Side-chain edits in an antibody Fv modelled against ribonuclease P protein

The target is the ribonuclease P protein component from Actinomycetes, with the sequence: MLLPRVNRLRSSDEIREVVNKGKRISSKLATLHYLPAETNRFAIVVSKAVGGAVVRNQVKRRLRAVLSGQTTHSPSISGVVRVRPGANRMSYQQVDSQIVEILEQIR

The starting Fv, with its heavy chain (HC) and light chain (LC) each numbered sequentially, is: VH: QVQLQQSGAELVKPGASVKLSCKASGYTFTEYNMNWVRQRPEQGLEWIGWIDPFDGYTQYNEKFKGKATLTTDTSSSTAYMQLSRLTSEDSAVYFCARRSKGWSLAYWGQGTLVTVSA VL: DIVMTQSPATLSVTPGDRVSLSCRASQSVSKFLHWYQQKSHESPRLLIKYASTLESGIPSRFSGSGSGSDFTLSINSVEPEDVGVYYCQNGYYTTDTFGAGTKLELK

Computed backbone of the complex, before any changes:
Amino acid sequence: MLLPRVNRLRSSDEIREVVNKGKRISSKLATLHYLPAETNRFAIVVSKAVGGAVVRNQVKRRLRAVLSGQTTHSPSISGVVRVRPGANRMSYQQVDSQIVEILEQIR
Amino acid sequence: QVQLQQSGAELVKPGASVKLSCKASGYTFTEYNMNWVRQRPEQGLEWIGWIDPFDGYTQYNEKFKGKATLTTDTSSSTAYMQLSRLTSEDSAVYFCARRSKGWSLAYWGQGTLVTVSA
Amino acid sequence: DIVMTQSPATLSVTPGDRVSLSCRASQSVSKFLHWYQQKSHESPRLLIKYASTLESGIPSRFSGSGSGSDFTLSINSVEPEDVGVYYCQNGYYTTDTFGAGTKLELK
């Protein structure tokens, strides 16, 4: 299951606002930048340090699947997930537990 | 139980620098940003900035850029604030405060009084 | 930057009074507004988060309301121990700003 399009943060201006003005939570998987919102919307940023294009797309797909389970998280946020190197070596369950743990800090 | 223990009062001369500490216990130090707040005599609360102990990233109130420098030592679970080029306007109580979920400041240190006097 | 304006600056009351303290933000902060109490020679204490959610251990005589840019802290029946200064805080952006405070004192 992938993150629905309605739960994707796609505007460059909105992503910039969240990164520049949003609050910040860090973990070994990622740094989450977030602002309060009416609906959960996420963007995923994967640096070239994570790997080549195939690896980066695999990591993005994994995170979209994990984030699809968080679309009803409360309070709702606009979030930018900035992925760290090493995320490509994590299982689905490891990525899922880290995302849950990050989002628990917002509740 | 979350506790924030701040360093003792400071009496310093104008032009000097001082480094205040805030030792944290009862939680995983790197999981929560640490905030610093100033309160001058008979005045309100002024947010100075915060530091993310995970990677040392900082955000400052523009008013305090160049005045305050935030650092941490993760091995000792201690946050630091250095105040430079002190003047009498810097005489105040300085608090550290840890955010809760949603960035409200639920946990406060006892405050450190800094007095700048010639 | 968001400016938080509190009124009145000082409020003189008699025990048993119902009182209301105002906080206005210069632009919307949605429900991300927090209230603190500071008694003489003490550290601030979190009272209310997200405009209306009472922090654990805070007496039920305290309540908060509002959304957007206009917020109210109410004390149903003031007690002598409520003397102190009350601050609102912007919780919407990473730059956390406080209001100037409302001093609550007994006649």

Every structure and outcome described here is a computed prediction, and none rests on a binding measurement.

The first step is LC Tyr93Asp, and predicted affinity increases. In CDR-L3, the tyrosine hydrogen-bonds to target Glu17 and lies against Lys21 and Leu35. Aspartate gives up these contacts and keeps only the backbone hydrogen bond to Lys23. A small acid may suit the neighbouring target lysines better than a ring does, although no salt bridge appears. This variant becomes the current lead.

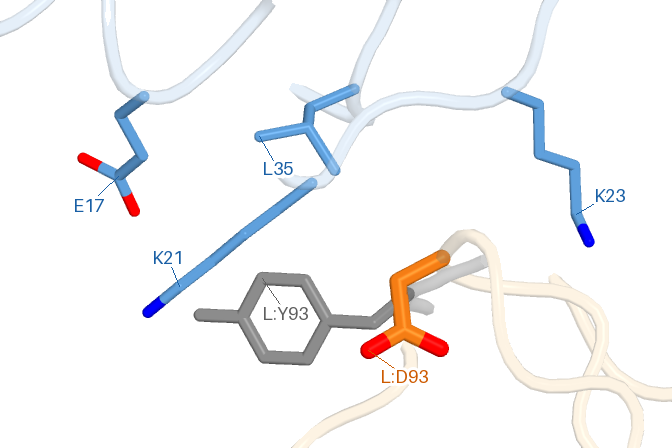
LC Tyr93Asp beside target Glu17, Lys21, Lys23 and Leu35, with the old side chain gray, the new one orange and target residues blue. These views use one predicted model apiece and draw its polar contacts as dashes; only those that persist from model to model count as bonds in the text.

With LC Ser30Tyr, predicted affinity is essentially unchanged. The CDR-L1 serine only grazes target Pro36, whereas tyrosine extends across Pro36, Ala37 and Glu38. The added contact brings no evident benefit, and the edit is not kept.

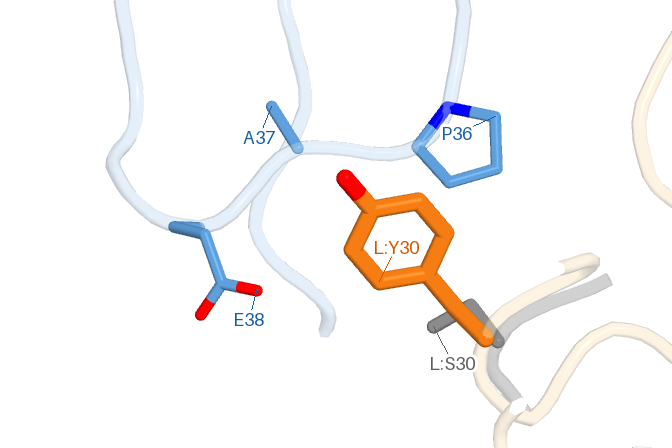
LC Ser30Tyr with target Pro36, Ala37 and Glu38.

HC Asp55Met scores far below the current lead. The aspartate, in CDR-H2, forms a salt bridge with target Arg24, which neutral methionine cannot reproduce. The variant cannot be placed on the target with confidence, so the lost charge pair is a likely but unconfirmed explanation.

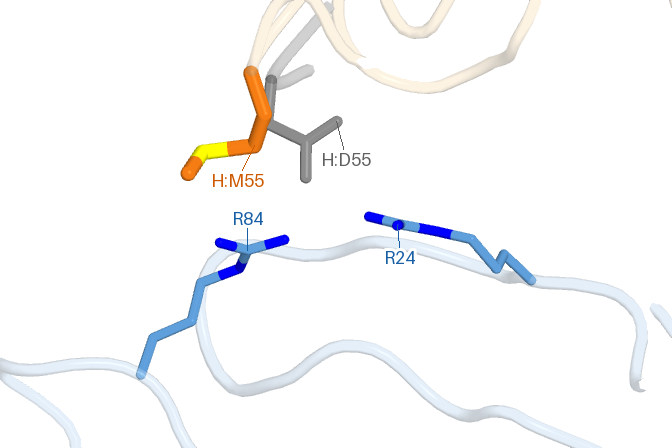
HC Asp55Met, laid onto the earlier design's pose, near target Arg24 and Arg84.

The next step pairs HC Asp52Glu with LC Phe32Leu, and the variant is predicted to bind much more weakly. In the current lead, HC Asp52 forms a salt bridge with target Arg24 and a hydrogen bond to Ser26, while LC Phe32 rests on Pro36 and Pro75. The edits lengthen the acid and remove a ring well suited to stacking on proline. No reliable pose emerges, and this step cannot separate their effects.

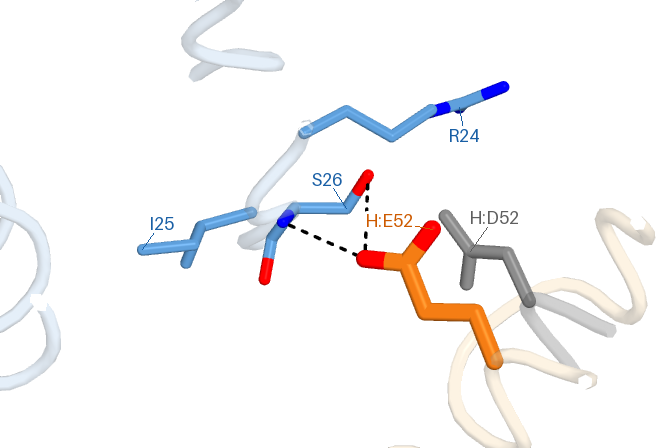
HC Asp52Glu with target Arg24, Ile25 and Ser26.

Under LC Ser30Lys and LC Thr94Ile, predicted affinity decreases. The lysine merely brushes target Glu38. The isoleucine retains threonine's backbone hydrogen bond and packing with target Lys21 but loses touch with Gly22. HC Phe54 gains contact with target Lys28, yet the pair is a net loss that cannot be assigned to either edit.

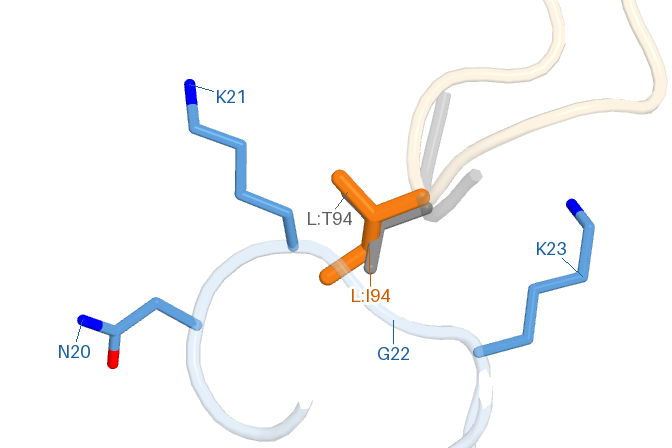
LC Thr94Ile with target Asn20, Lys21, Gly22 and Lys23.

A variant carrying HC Lys101Gln, HC Gly102Phe and LC Ser30Arg is predicted to bind far worse. In the current lead's CDR-H3, HC Lys101 lies along target Glu104 and Gln105, and HC Gly102 makes a backbone-to-backbone hydrogen bond with Gln105. A ring in place of glycine could obstruct so close an approach, but with three edits and no dependable pose, the cause stays open.

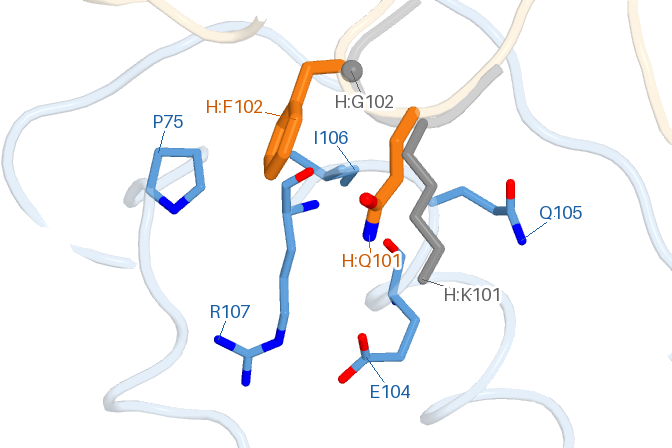
HC Lys101Gln and HC Gly102Phe, laid onto the earlier design's pose, near target Pro75, Glu104, Gln105, Ile106 and Arg107.

HC Asp52Glu, LC Glu55Leu and LC Thr94Lys together score above the current lead. HC Glu52 preserves the bonds to target Arg24 and Ser26, and LC position 55 has no consistent target contact before or after. LC Lys94 keeps the Lys21 contacts and exchanges packing on Gly22 for packing on Asn20 and a hydrogen bond to its backbone. HC Asp55 also gains a salt bridge with target Arg84.

No edit can be credited alone, but all three are carried forward. Since HC Glu52 is tolerated here, the earlier loss in its presence more probably came from LC Phe32Leu or from that particular pairing.

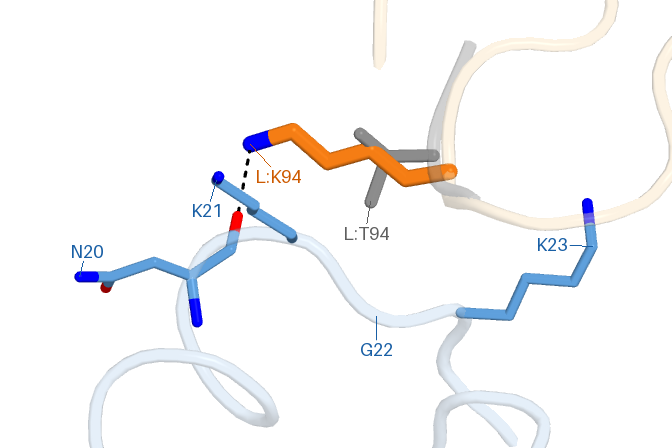
LC Thr94Lys with target Asn20, Lys21, Gly22 and Lys23.

When HC Gly102Leu is made alone, predicted affinity decreases sharply. Leucine reaches target Arg107, but the backbone hydrogen bond to Gln105 disappears. HC Lys101 also leaves Gln105, HC Trp103 loses its hydrogen bond to Tyr34, and LC Phe32 leaves Pro75. Despite a few new contacts elsewhere, the side chain appears to push CDR-H3 out of a position that glycine allows.

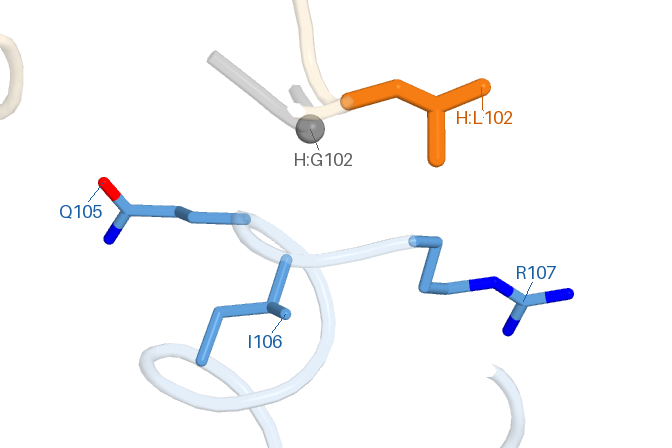
HC Gly102Leu with target Gln105, Ile106 and Arg107.

The combination of LC Tyr50Lys and LC Tyr92His is predicted to bind more weakly. LC Tyr50, in CDR-L2, hydrogen-bonds to the backbone of target Ile106 and packs against Arg107, whereas lysine hardly reaches that similarly charged arginine. At LC position 92, the smaller histidine keeps target Pro36 but loses Leu35. Either loss could contribute, and new packing of HC Trp103 on target Tyr34 does not compensate.

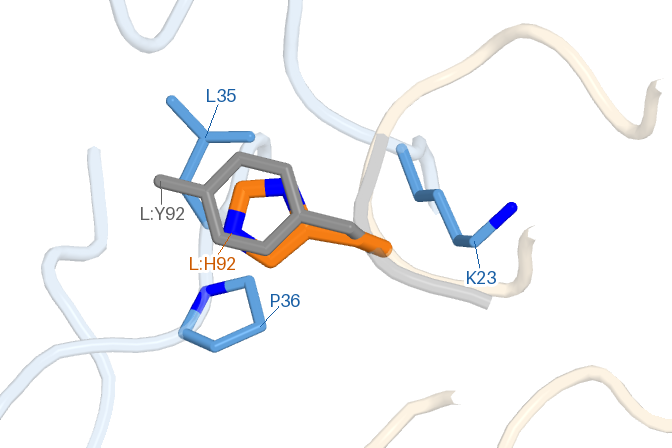
LC Tyr92His with target Lys23, Leu35 and Pro36.

LC Gly91Glu scores far below the current lead. This CDR-L3 glycine makes only glancing contact with target Lys23, so an acid might seem a natural partner. No trustworthy pose results, however. There may be no room for a side chain, or the loop may depend on glycine's backbone freedom.

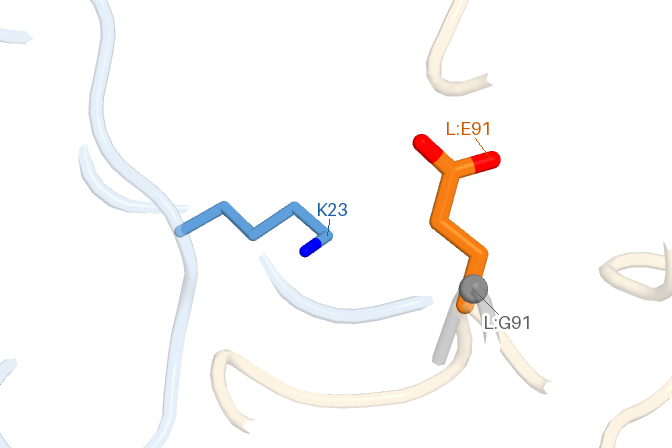
LC Gly91Glu beside target Lys23.

With HC Phe54Glu, HC Lys101Tyr and LC Lys94Val, predicted affinity decreases steeply. The three original residues hold separate sites on the target: HC Phe54 covers Ser26, Ser27 and Arg84, HC Lys101 meets Glu104 and Gln105, and LC Lys94 engages Asn20 and Lys21. The variant's placement is too uncertain to show which replacement matters most.

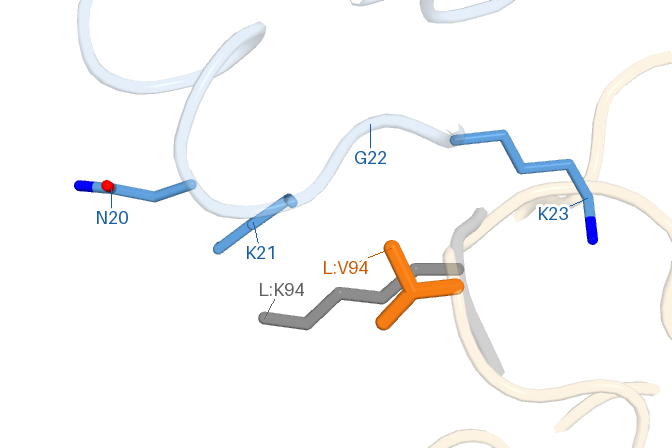
LC Lys94Val with target Asn20, Lys21, Gly22 and Lys23.

LC Asp93Trp is predicted to bind much worse. Tryptophan keeps the backbone hydrogen bond to target Lys23 and restores the packing on Lys21 and Leu35 that tyrosine had. Elsewhere, HC Phe54 loses Ser26, HC Lys101 loses Gln105, and LC Tyr50 loses its hydrogen bond to Ile106. Both aromatics tried here score below aspartate, suggesting that bulk, the missing negative charge, or both are unfavourable.

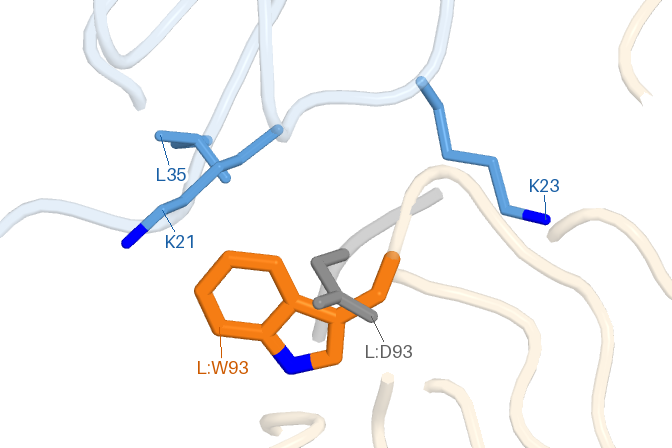
LC Asp93Trp with target Lys21, Lys23 and Leu35.

HC Asp55Tyr gives a variant predicted to bind more weakly. Tyrosine packs against target Ser26 and Arg84 and hydrogen-bonds to the latter, but the salt bridges to Arg24 and Arg84 are gone. Taken with methionine, this suggests that the position needs negative charge more than added surface.

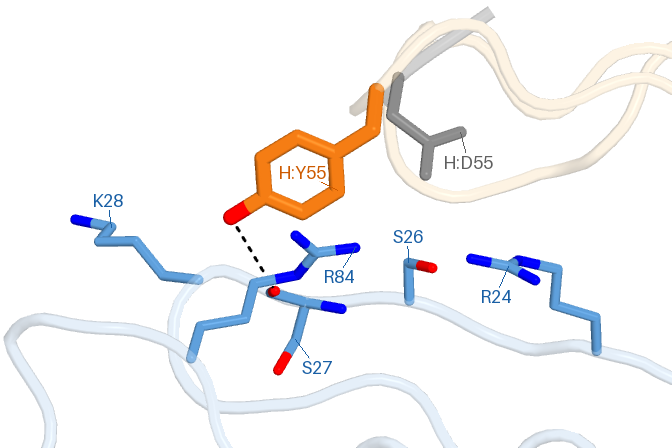
HC Asp55Tyr with target Arg24, Ser26, Ser27, Lys28 and Arg84.

The step combining HC Trp103Phe with LC Ser30Tyr is predicted to bind more tightly. Phenylalanine gives up tryptophan's hydrogen bond to target Tyr34 and packs against Ile25 and Tyr34 as well as Lys23. LC Tyr30 again covers target Pro36, Ala37 and Glu38, and LC Tyr50 gains packing on Ile106. The earlier neutral result for LC Ser30Tyr points toward a better fit of the smaller CDR-H3 ring, but that test used a different lead and does not settle the credit. Both edits join the current lead.

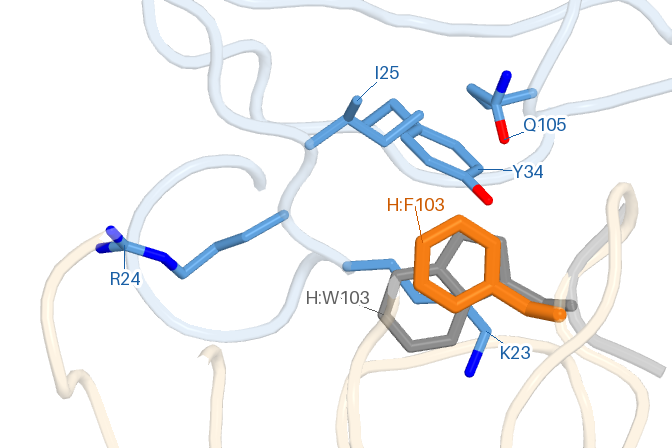
HC Trp103Phe with target Lys23, Arg24, Ile25, Tyr34 and Gln105.

HC Asn33His, HC Tyr57Phe and HC Gly102Leu together score far below the current lead. The CDR-H1 histidine adds a hydrogen bond to the backbone of target Arg24, and phenylalanine packs on Arg24 as tyrosine did. Leucine again trades the Gln105 backbone bond for contact with Arg107. Although some contacts form elsewhere, HC Arg99 loses target Gln105, HC Phe103 loses Ile25, and LC Tyr30 loses Pro36. Given its effect alone, the leucine is the likeliest cause.

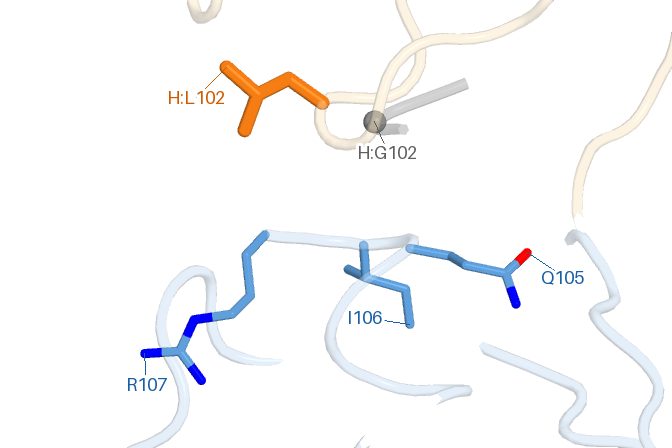
HC Gly102Leu with target Gln105, Ile106 and Arg107.

Predicted affinity decreases greatly with HC Arg99Tyr, LC Lys49Leu and LC Gly91Arg. The tyrosine forfeits arginine's hydrogen bond to target Gln105 and scarcely meets Lys23, while LC position 49, in the framework, only skims Arg107 with either residue. LC Arg91 brings a positive charge close to target Lys23. HC Lys101 also loses Gln105, and LC Lys94 loses its packing on Asn20. Repulsion and the lost Gln105 contacts are both plausible causes.

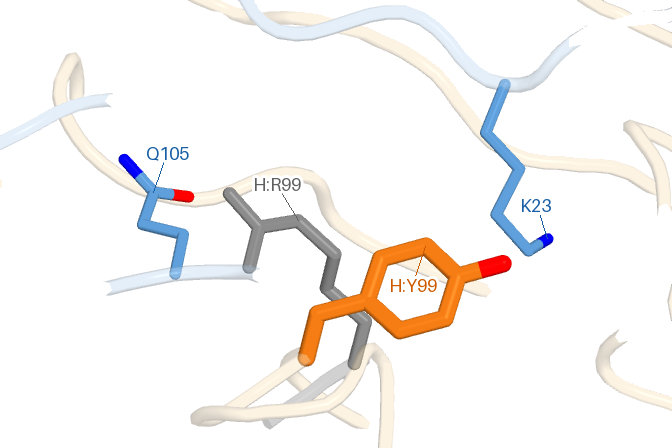
HC Arg99Tyr with target Lys23 and Gln105.

A step with HC Tyr57Asn, HC Lys101Phe and LC Lys94Thr is predicted to bind far more weakly. The HC replacements still touch target Arg24 and Gln105, respectively, though one removes a ring and the other a charge. Threonine keeps Lys21 and regains Gly22 but loses both interactions with Asn20. These modest contact changes do not fully explain so large a drop.

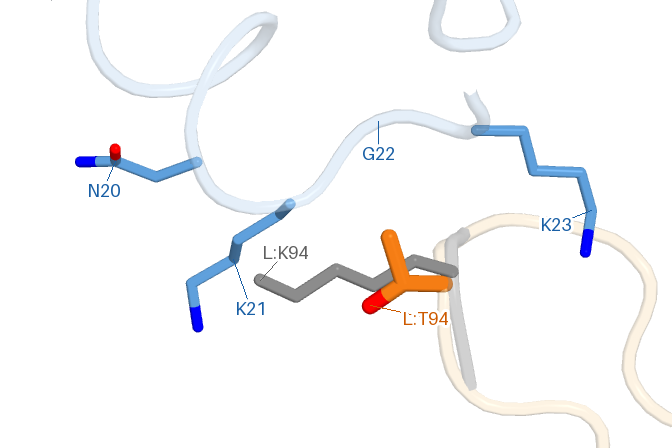
LC Lys94Thr with target Asn20, Lys21, Gly22 and Lys23.

The best design overall carries HC Asp52Glu and Trp103Phe with LC Ser30Tyr, Glu55Leu, Tyr93Asp and Thr94Lys. It is predicted to bind far better than the starting Fv, and its interface is modelled with confidence.

Its sequence is: VH: QVQLQQSGAELVKPGASVKLSCKASGYTFTEYNMNWVRQRPEQGLEWIGWIEPFDGYTQYNEKFKGKATLTTDTSSSTAYMQLSRLTSEDSAVYFCARRSKGFSLAYWGQGTLVTVSA VL: DIVMTQSPATLSVTPGDRVSLSCRASQSVYKFLHWYQQKSHESPRLLIKYASTLLSGIPSRFSGSGSGSDFTLSINSVEPEDVGVYYCQNGYDKTDTFGAGTKLELK

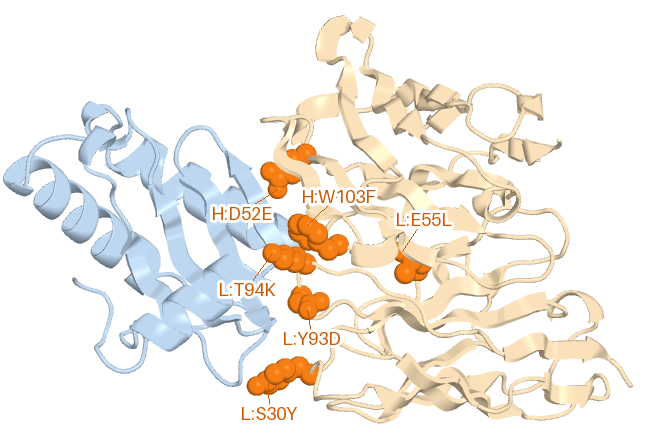
The whole final complex, with the target pale blue, the binder pale orange and side chains that differ from the start as orange spheres.

The predictions favour acids against this target's basic strand and nearby loop: HC Glu52 and Asp55 at Arg24, with Asp55 also reaching Arg84, and LC Asp96 at Lys23. A small acid is also preferred at LC position 93. They favour retaining aromatic rings around these charge pairs, with HC Phe54 on target Ser26 and Ser27, HC Tyr57 on Arg24, and HC Phe103 among Lys23, Ile25 and Tyr34. LC Tyr30, Phe32 and Tyr92 surround target Pro36, and LC Tyr50 holds Ile106 and Arg107. Long basic side chains accompany the best predictions at the target's helices, with HC Arg99 and Lys101 at Gln105 and LC Lys94 at Asn20 and Lys21, though these and the rings were changed only alongside other edits, apart from LC Tyr30, which was neutral alone.

The clearest things to avoid, by the same predictions, are neutralising HC Asp55, placing a large ring at LC position 93, and replacing HC Gly102 or LC Gly91. Matched charges and preserved backbone hydrogen bonds appear to count for more here than additional packing.